# A nanobody against a Bacillales nucleotidyltransferase domain protein

The surface covered by this nanobody consisted of a helical face rich in aromatic and aliphatic side chains, a neighbouring strand and several loops, with acidic residues scattered around them. It belonged to a nucleotidyltransferase domain-containing protein from Bacillales. None of these binders was made or assayed, so all structures and binding effects are predictions.

Target sequence: MQLDEKIKNQIIKIAQNYEGVEKVILFGSRARGDALERSDIDLAIEAEKIVESDWLDLYFQLQEELDTLLSIDVVWLTEASDELKTNIKREGCVLYDNAKTETKHEQS

Starting nanobody: EVQLVESGGGLVQAGESLRLSCAASGSSFRIDVGGWYRQPPGKQREGVAAITRRGQGLYAESVKGRFAISKANAKNTVYLQMNSLRPEDTAVYYCKVKIRGIFYWGQGTQVTVSS

Computed backbone of the complex, before any changes:
């Protein structure tokens, strides 16, 4: 996983504020390990139970509040193609899991 | 200096359509991502739709199938096509766009749907 630890922590802090967020998953080149320094940050959001008032705020917070100049591409997992869903499940790196937020030691 | 101009709101009858526009001027830079919020009378502001960097539309469940978001890069404008309007769609609608890393809000436009 090729993601600055500071940026990873910012993503986690944002996601923690939204009860309906189940997982945030890094995918693409940064998850595979073939990213260039200027590669996009690709995030998949699993949040089927997110309330109507929160989902757009979450989307824009992820675009606005990360301390980076890199482009951030956000995909809602339920709206992704079957092919993209399969690729994310196979090679994605879970950054945030609502069920496991206190066990981050295994992710470094 | 970037200026956002929202237009297309108004009073319509249930079942009719409106198209909201959010046009950016004063910059040669294009809208990167954009979206629409609405605030119904006496309620909290809620997300309606967003258009991603790839041009994919995302929608609140309550408007799926009736509303369509799009972006016209040549006009530096984000649109919200609102079909089959219902009284519960009555709200002030606000666009939010990102241009050159900076977020801008529209001033709000009133949409009123009567039966």
């Amino acid at each position: 996983m090729q993601l600055d630890e500071k940026i990873k922590n910012q993503i986690i802090k944002i996601a923690q504020n939204y009860e309906g967020v189940e997982k945030v998953i890094l995918f693409g080149s940064r998850a595979r390990g073939d990213a260039l320094e200027r590669s996009d940050i690709d995030l998949a959001i699993e949040a089927e139970k997110i309330v109507e008032s929160d989902w757009l705020d979450l989307y824009f917070q992820l675009q606005e509040e990360l301390d980076t100049l890199l482009s951030i591409d956000v995909v809602w997992l339920t709206e992704a193609s079957d092919e993209l869903k399969t690729n994310i499940k196979r090679e994605g790196c879970v950054l945030y899991d609502n069920a496991k937020t206190e066990t981050k030691h295994e992710q470094s | 200096e970037v200026q956002l101009v929202e237009s297309g709101g108004g009073l319509v009858q249930a079942g009719e359509s409106l198209r909201l526009s959010c046009a950016a001027s004063g910059s040669s830079f294009r809208i990167d991502v954009g979206g629409w919020y609405r605030q119904p009378p006496g309620k909290q502001r809620e997300g309606v739709a967003a258009i991603t960097r790839r041009g994919q539309g995302l929608y609140a469940e309550s408007v799926k199938g009736r509303f369509a978001i799009s972006k016209a890069n040549a006009k530096n404008t984000v649109y919200l096509q609102m079909n089959s309007l219902r009284p519960e769609d009555t709200a002030v609608y606000y666009c939010k766009v990102k241009i050159r890393g900076i977020f801008y809000w529209g001033q709000g436009t009133q949409v009123t749907v009567s039966s």

Residues are numbered sequentially along each chain, without an antibody numbering scheme. Every replacement was made in the binder, and each mutant was built from and compared with the running best.

## 1. Phenylalanine 29 to serine and leucine 58 to isoleucine

Binder Phe29, in CDR1, had no steady target contact, while Leu58, in CDR2, rested on the target's Trp55 and Tyr59. The mutant was predicted to bind better and became the running best.

Ile58 kept both contacts and added target Leu56, while Ser29 made no lasting contact. Binder Arg53 also gained a salt bridge to target Asp40. Isoleucine branches closer to the backbone and may have fitted the hydrophobic patch more snugly, although this pair could not apportion the credit.

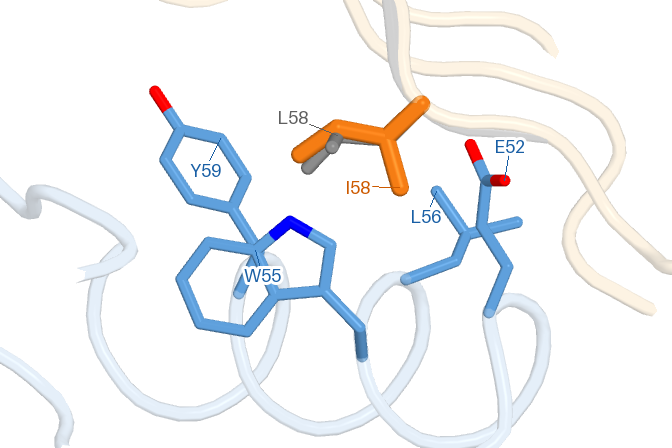
Leucine 58 to isoleucine by target Glu52, Trp55, Leu56 and Tyr59, with the old binder laid onto the new pose, the old side chain gray, the new one orange and the target blue. In every panel, a dashed line is a polar contact in that particular model; the text counts only contacts that most of the models share.

## 2. Glycine 34 to leucine

Binder Gly34, in CDR1, made no consistent contact with the target. This mutant came out ahead in the prediction and was carried forward.

Leu34 had no steady contact in this model either. However, binder Arg30 gained a salt bridge to target Asp40, and both Arg30 and Asp32 formed hydrogen bonds to target Ser71, while a few contacts elsewhere lapsed. Replacing a flexible glycine may have helped indirectly by settling CDR1.

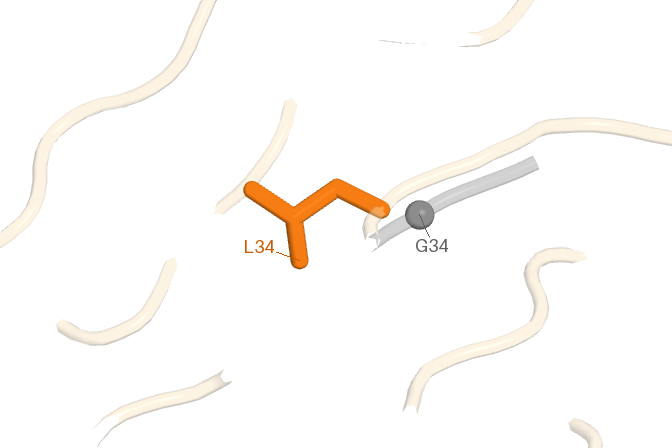
Glycine 34 to leucine, with no target residue close enough to be drawn.

## 3. Phenylalanine 103 to lysine

In CDR3, binder Phe103 lay against the target's Gln63 and Glu64. The mutant scored about level with the running best, which stayed in place.

Lys103 traded that packing for a hydrogen bond to the backbone of target Glu64, and binder Arg30 lost its bonds to target Asp40 and Ser71. This polar edge apparently accepted either a ring or a long hydrogen-bond donor.

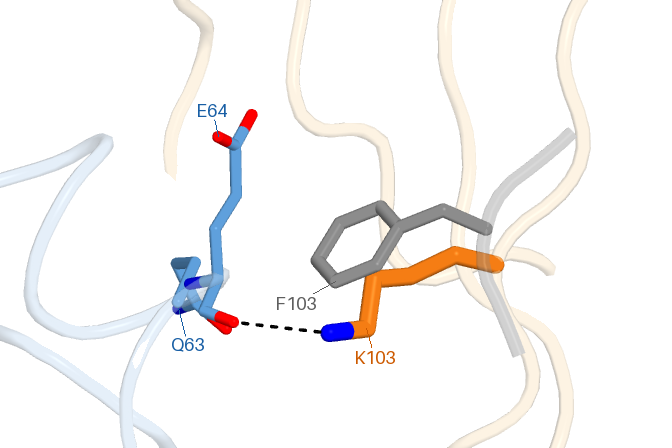
Phenylalanine 103 to lysine beside target Gln63 and Glu64.

## 4. Isoleucine 51 to leucine

Binder Ile51, in CDR2, only grazed target Tyr59. Predicted binding was essentially unchanged, and the replacement was not kept.

Leu51 was just as marginal a contact, which probably explained the tolerance. Binder Arg30 again lost its two bonds without an evident penalty, suggesting that they were not decisive.

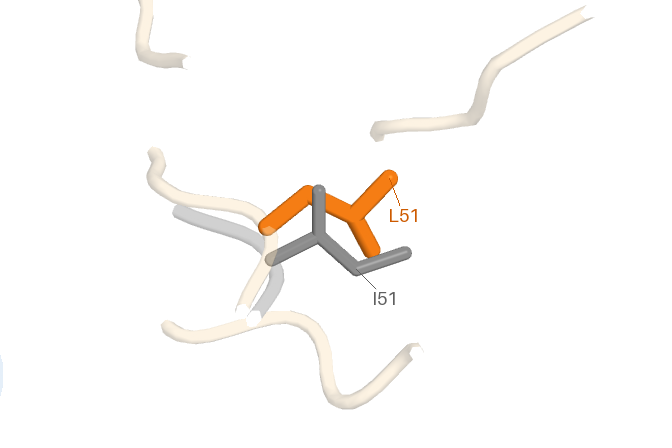
Isoleucine 51 to leucine, with no target residue near enough to be shown.

## 5. Alanine 50 to histidine and isoleucine 58 to glutamate

Both CDR2 residues sat on the helical face: Ala50 against target Tyr59 and Phe60, and Ile58 against target Trp55, Leu56 and Tyr59. The mutant was far inferior by the score and was discarded.

No reliable pose emerged, so the new contacts could not be read. Histidine may have crowded a space suited to a methyl group, and glutamate would have brought charge onto a hydrophobic patch near acidic target residues. Either could have been responsible.

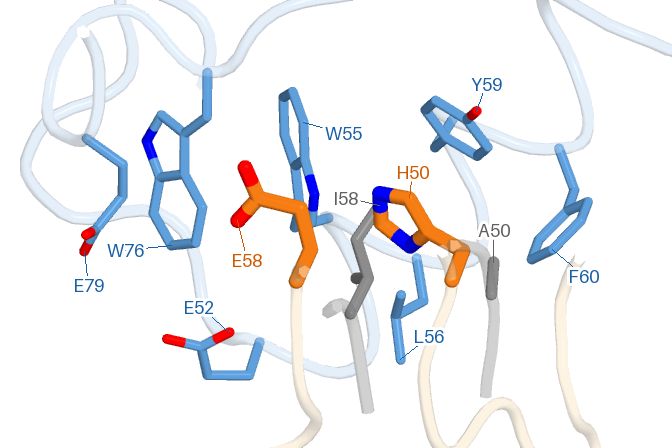
Isoleucine 58 to glutamate and alanine 50 to histidine, with target Glu52, Trp55, Leu56, Tyr59, Phe60, Trp76 and Glu79.

## 6. Isoleucine 58 to leucine

This replacement restored the starting residue where binder Ile58 touched target Trp55, Leu56 and Tyr59. The mutant was expected to be a weaker binder, so isoleucine stayed.

Leu58 held on to Trp55 and Tyr59 and reached target Trp76, but let go of Leu56. This isolated the preference for isoleucine suggested by the first mutant. Since the two side chains are isomers, shape was the likely cause.

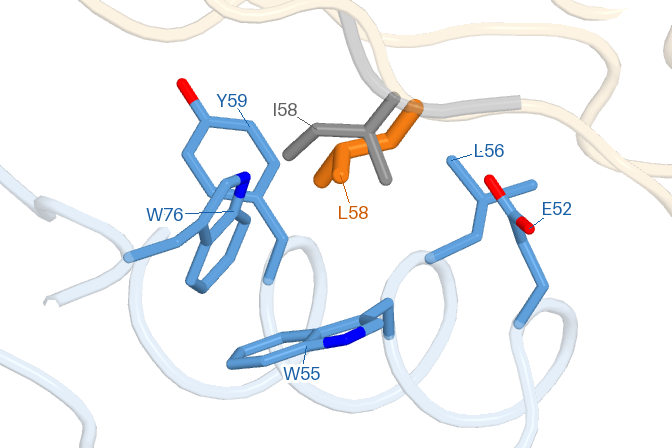
Isoleucine 58 to leucine among target Glu52, Trp55, Leu56, Tyr59 and Trp76.

## 7. Arginine 53 to leucine and arginine 100 to proline

Binder Arg53, in CDR2, formed a salt bridge with target Asp40, while Arg100, in CDR3, brushed target Leu69. The pair scored below the running best and was dropped.

Leu53 lay against target Asp73, and Pro100 against Leu69. Exchanging a charge pair for a nonpolar group beside an aspartate plausibly cost something, although proline could also have distorted CDR3.

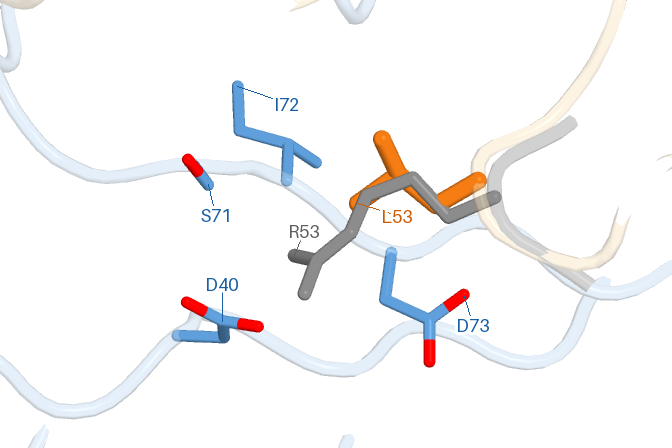
Arginine 53 to leucine near target Asp40, Ser71, Ile72 and Asp73.

## 8. Threonine 52 to histidine and arginine 100 to leucine

Binder Thr52, in CDR2, leaned on target Tyr59, and Arg100 had only slight contact with target Leu69. The mutant was predicted to bind much worse and was set aside.

His52 left Tyr59 for the target's strand, hydrogen-bonding to Asp73 and the Val74 backbone and touching Val75. Binder Arg54 lost its contact with Val75, and Leu100 remained peripheral. The new bonds may not have repaid the lost aromatic packing, but the removal of Arg100 could also have contributed.

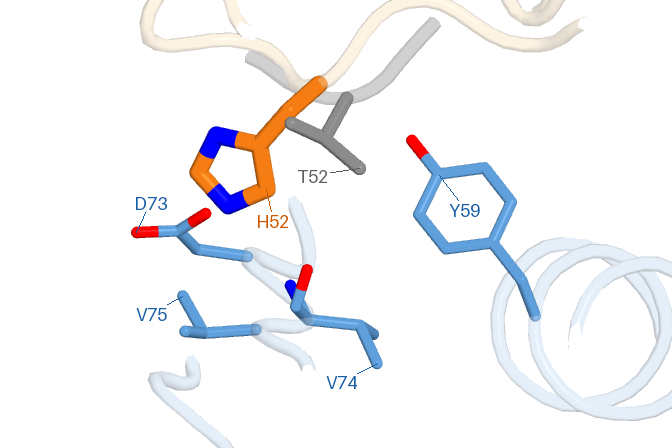
Threonine 52 to histidine with target Tyr59, Asp73, Val74 and Val75.

## 9. Isoleucine 58 to leucine and phenylalanine 103 to tryptophan

Binder Ile58 covered target Trp55, Leu56 and Tyr59, and Phe103 met target Gln63 and Glu64. This combination came out behind in the prediction and was not adopted.

Leu58 again lost target Leu56, while Trp103 touched the same residues as phenylalanine had. The leucine had been unfavorable alone and could account for the result; the larger ring did not rescue it.

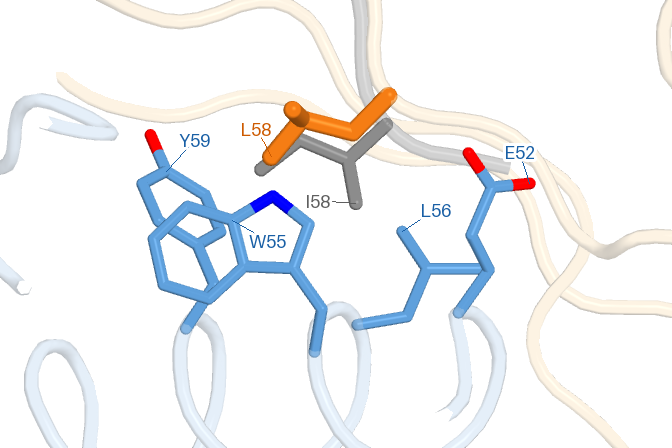
Isoleucine 58 to leucine beside target Glu52, Trp55, Leu56 and Tyr59.

## 10. Aspartate 32 to serine and tyrosine 59 to tryptophan

Binder Asp32, in CDR1, hydrogen-bonded to target Ser71, and the binder's own Tyr59, in CDR2, made a backbone hydrogen bond to target Glu52. The mutant was inferior by the score, leaving the running best unchanged.

Ser32 had no stable contact, and Trp59 merely skimmed target Glu52, Ser53 and Leu56. Binder Arg30 also lost its bonds. Polar contacts had thus weakened on both sides of the site, a plausible cause that could not be assigned to one replacement.

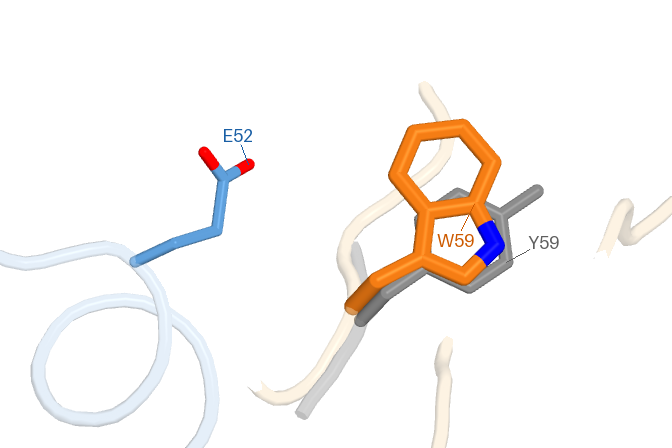
Binder tyrosine 59 to tryptophan next to target Glu52.

## 11. Isoleucine 51 to tyrosine and isoleucine 58 to valine

Binder Ile51 scarcely reached target Tyr59, whereas Ile58 packed against it and against target Trp55 and Leu56. The mutant scored far below the running best and was rejected.

Val58 retained Trp55 and Leu56 but lost Tyr59, while Tyr51 gained no real contact. Binder Glu61 also came close to the like-charged target Glu52. Valine may have been too short to span the patch, though the bulky tyrosine could equally have displaced CDR2.

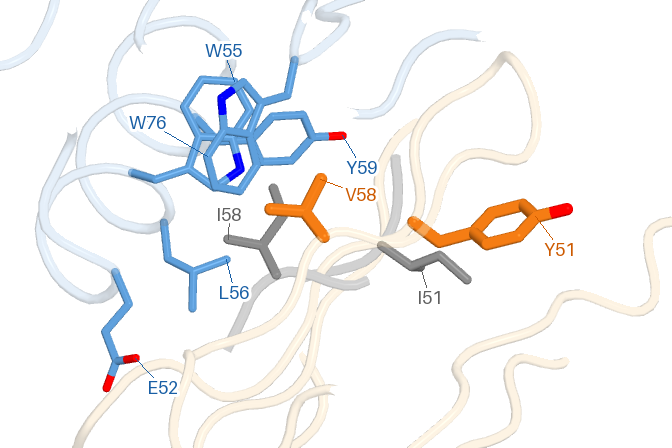
Isoleucine 58 to valine and isoleucine 51 to tyrosine, with target Glu52, Trp55, Leu56, Tyr59 and Trp76.

## 12. Arginine 100 to methionine and glycine 101 to lysine

These adjacent CDR3 residues both touched target Leu69 only lightly. A much weaker binder was predicted, and neither replacement was retained.

Met100 had no steady contact, while Lys101 pressed against Leu69. Binder hydrogen bonds to target Ser71 and Glu52 disappeared. The loop may have needed glycine's small size or backbone freedom, but the two replacements were not separated here.

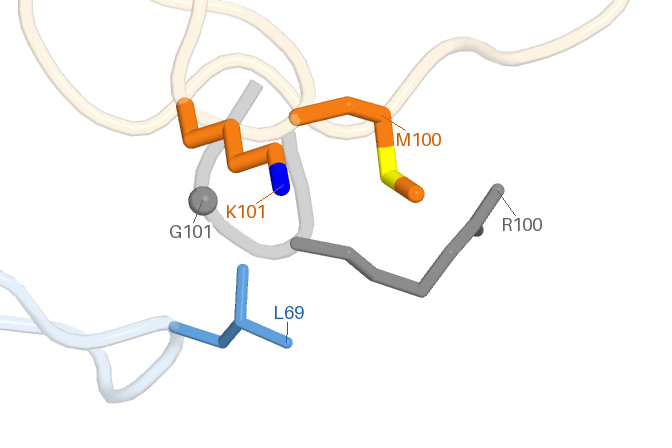
Glycine 101 to lysine and arginine 100 to methionine by target Leu69.

## 13. Arginine 54 to leucine and tyrosine 59 to isoleucine

In CDR2, binder Arg54 formed a salt bridge with target Asp73 and lay on Val75, while the backbone of binder Tyr59 bonded to target Glu52. The mutant was predicted to bind worse and went no further.

Leu54 preserved the Val75 contact but could not pair with the aspartate, and Ile59 hardly touched Glu52. Arginine probably suited this strand by offering both an aliphatic stem and a charged tip, though either lost bond could have mattered.

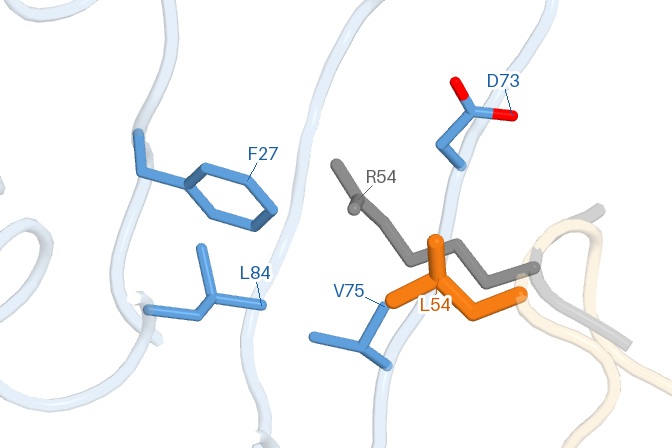
Arginine 54 to leucine with target Phe27, Asp73, Val75 and Leu84.

## 14. Threonine 52 to methionine

Binder Thr52 sat against the target's Tyr59. The prediction put the mutant about even with the running best, so threonine remained.

Met52 kept Tyr59 and extended to target Trp55, and binder Gln56 gained a hydrogen bond to target Glu79. Unlike histidine, the flexible methionine stayed on the aromatic patch, which may explain why it was tolerated. The extra contacts brought no clear gain.

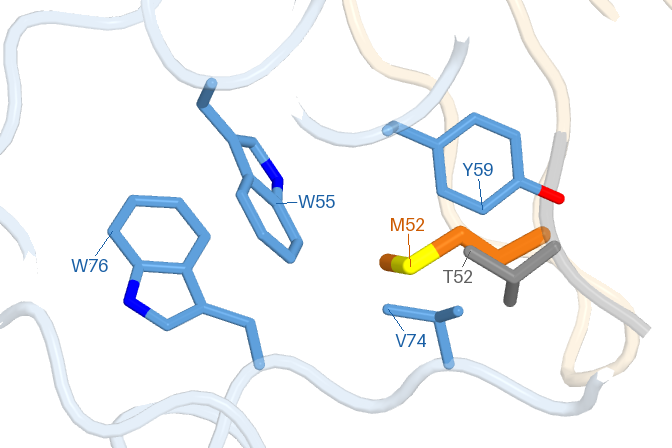
Threonine 52 to methionine among target Trp55, Tyr59, Val74 and Trp76.

## 15. Serine 28 to threonine and glutamine 56 to valine

Binder Ser28, in CDR1, had no persistent contact, and Gln56, in CDR2, loosely bordered target Val75, Trp76, Glu79 and Ala80. The mutant was superior by the score and became the running best.

Thr28 still made no steady contact, and Val56 only brushed Glu79. The contacts did not explain the gain. Both new residues branch near the backbone and might have stiffened their loops, but neither was tried alone.

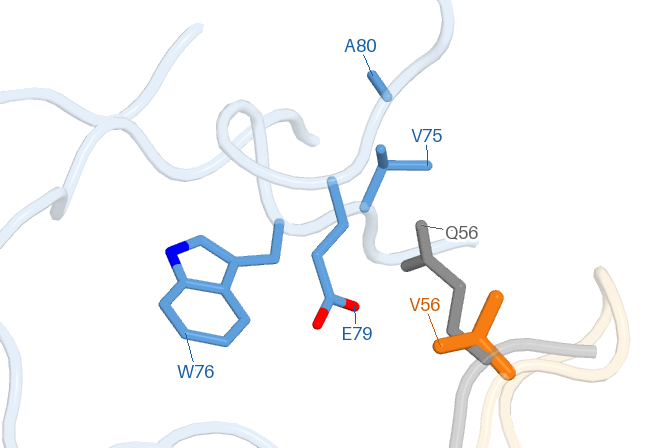
Glutamine 56 to valine near target Val75, Trp76, Glu79 and Ala80.

## 16. Glycine 101 to arginine

Binder Gly101, in CDR3, lay at the fringe of target Thr68 and Leu69. The mutant came out far behind in the prediction, and glycine was kept.

Arg101 packed against Leu69. Binder Leu34, which by then touched target Gln63, lost that contact, while Val33 gained it. This single replacement echoed the lysine mutant and suggested that a long, positive side chain here disturbed the loop or its seating.

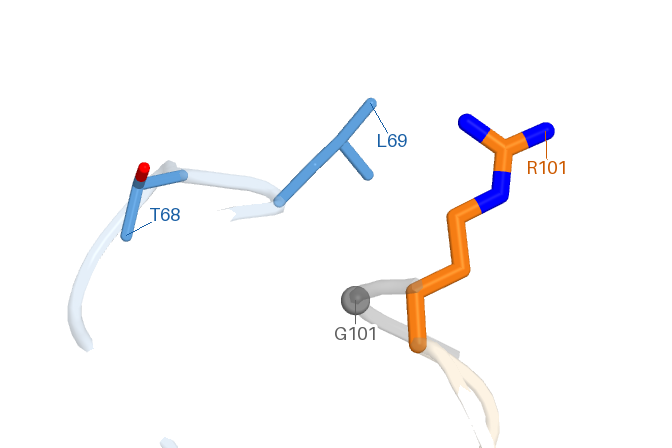
Glycine 101 to arginine beside target Thr68 and Leu69.

## The final design and what the target wanted

The best design overall was mutant 15. It carried serine 28 to threonine, phenylalanine 29 to serine, glycine 34 to leucine, glutamine 56 to valine and leucine 58 to isoleucine. It was predicted to bind far better than the starting nanobody, with a confidently modelled interface.

Final sequence: EVQLVESGGGLVQAGESLRLSCAASGSTSRIDVLGWYRQPPGKQREGVAAITRRGVGIYAESVKGRFAISKANAKNTVYLQMNSLRPEDTAVYYCKVKIRGIFYWGQGTQVTVSS

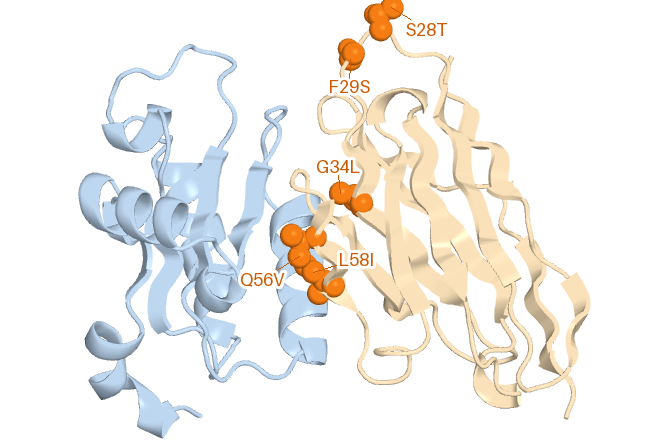
The whole final complex, with the target pale blue, the binder pale orange and the side chains that differ from the start as orange spheres.

The predictions favored close packing on the target's Trp55, Leu56, Tyr59 and Phe60. Binder position 58 did best as isoleucine, supported by a small Ala50, framework Tyr37 and either threonine or methionine at 52. Leucine was favored over glycine at binder position 34, while 103 accepted phenylalanine or lysine.

Around that core, the modelled interface paired positive binder residues with target acids: Arg30 and Arg53 with Asp40, Arg54 with Asp73, Lys64 with Glu52, and Lys96 with Glu64. Mutants that replaced Arg53 or Arg54 with leucine fell behind, though always alongside a second replacement.

The clearest things to avoid were leucine at binder position 58 and a long, basic residue in place of Gly101. Paired replacements also cautioned against valine or glutamate at 58, histidine at 50 or 52, tyrosine at 51, and replacing Asp32, Tyr59 or Arg100 of the binder. Added contacts alone were a poor guide: the predictions favored a well-fitted hydrophobic core with its charged rim intact.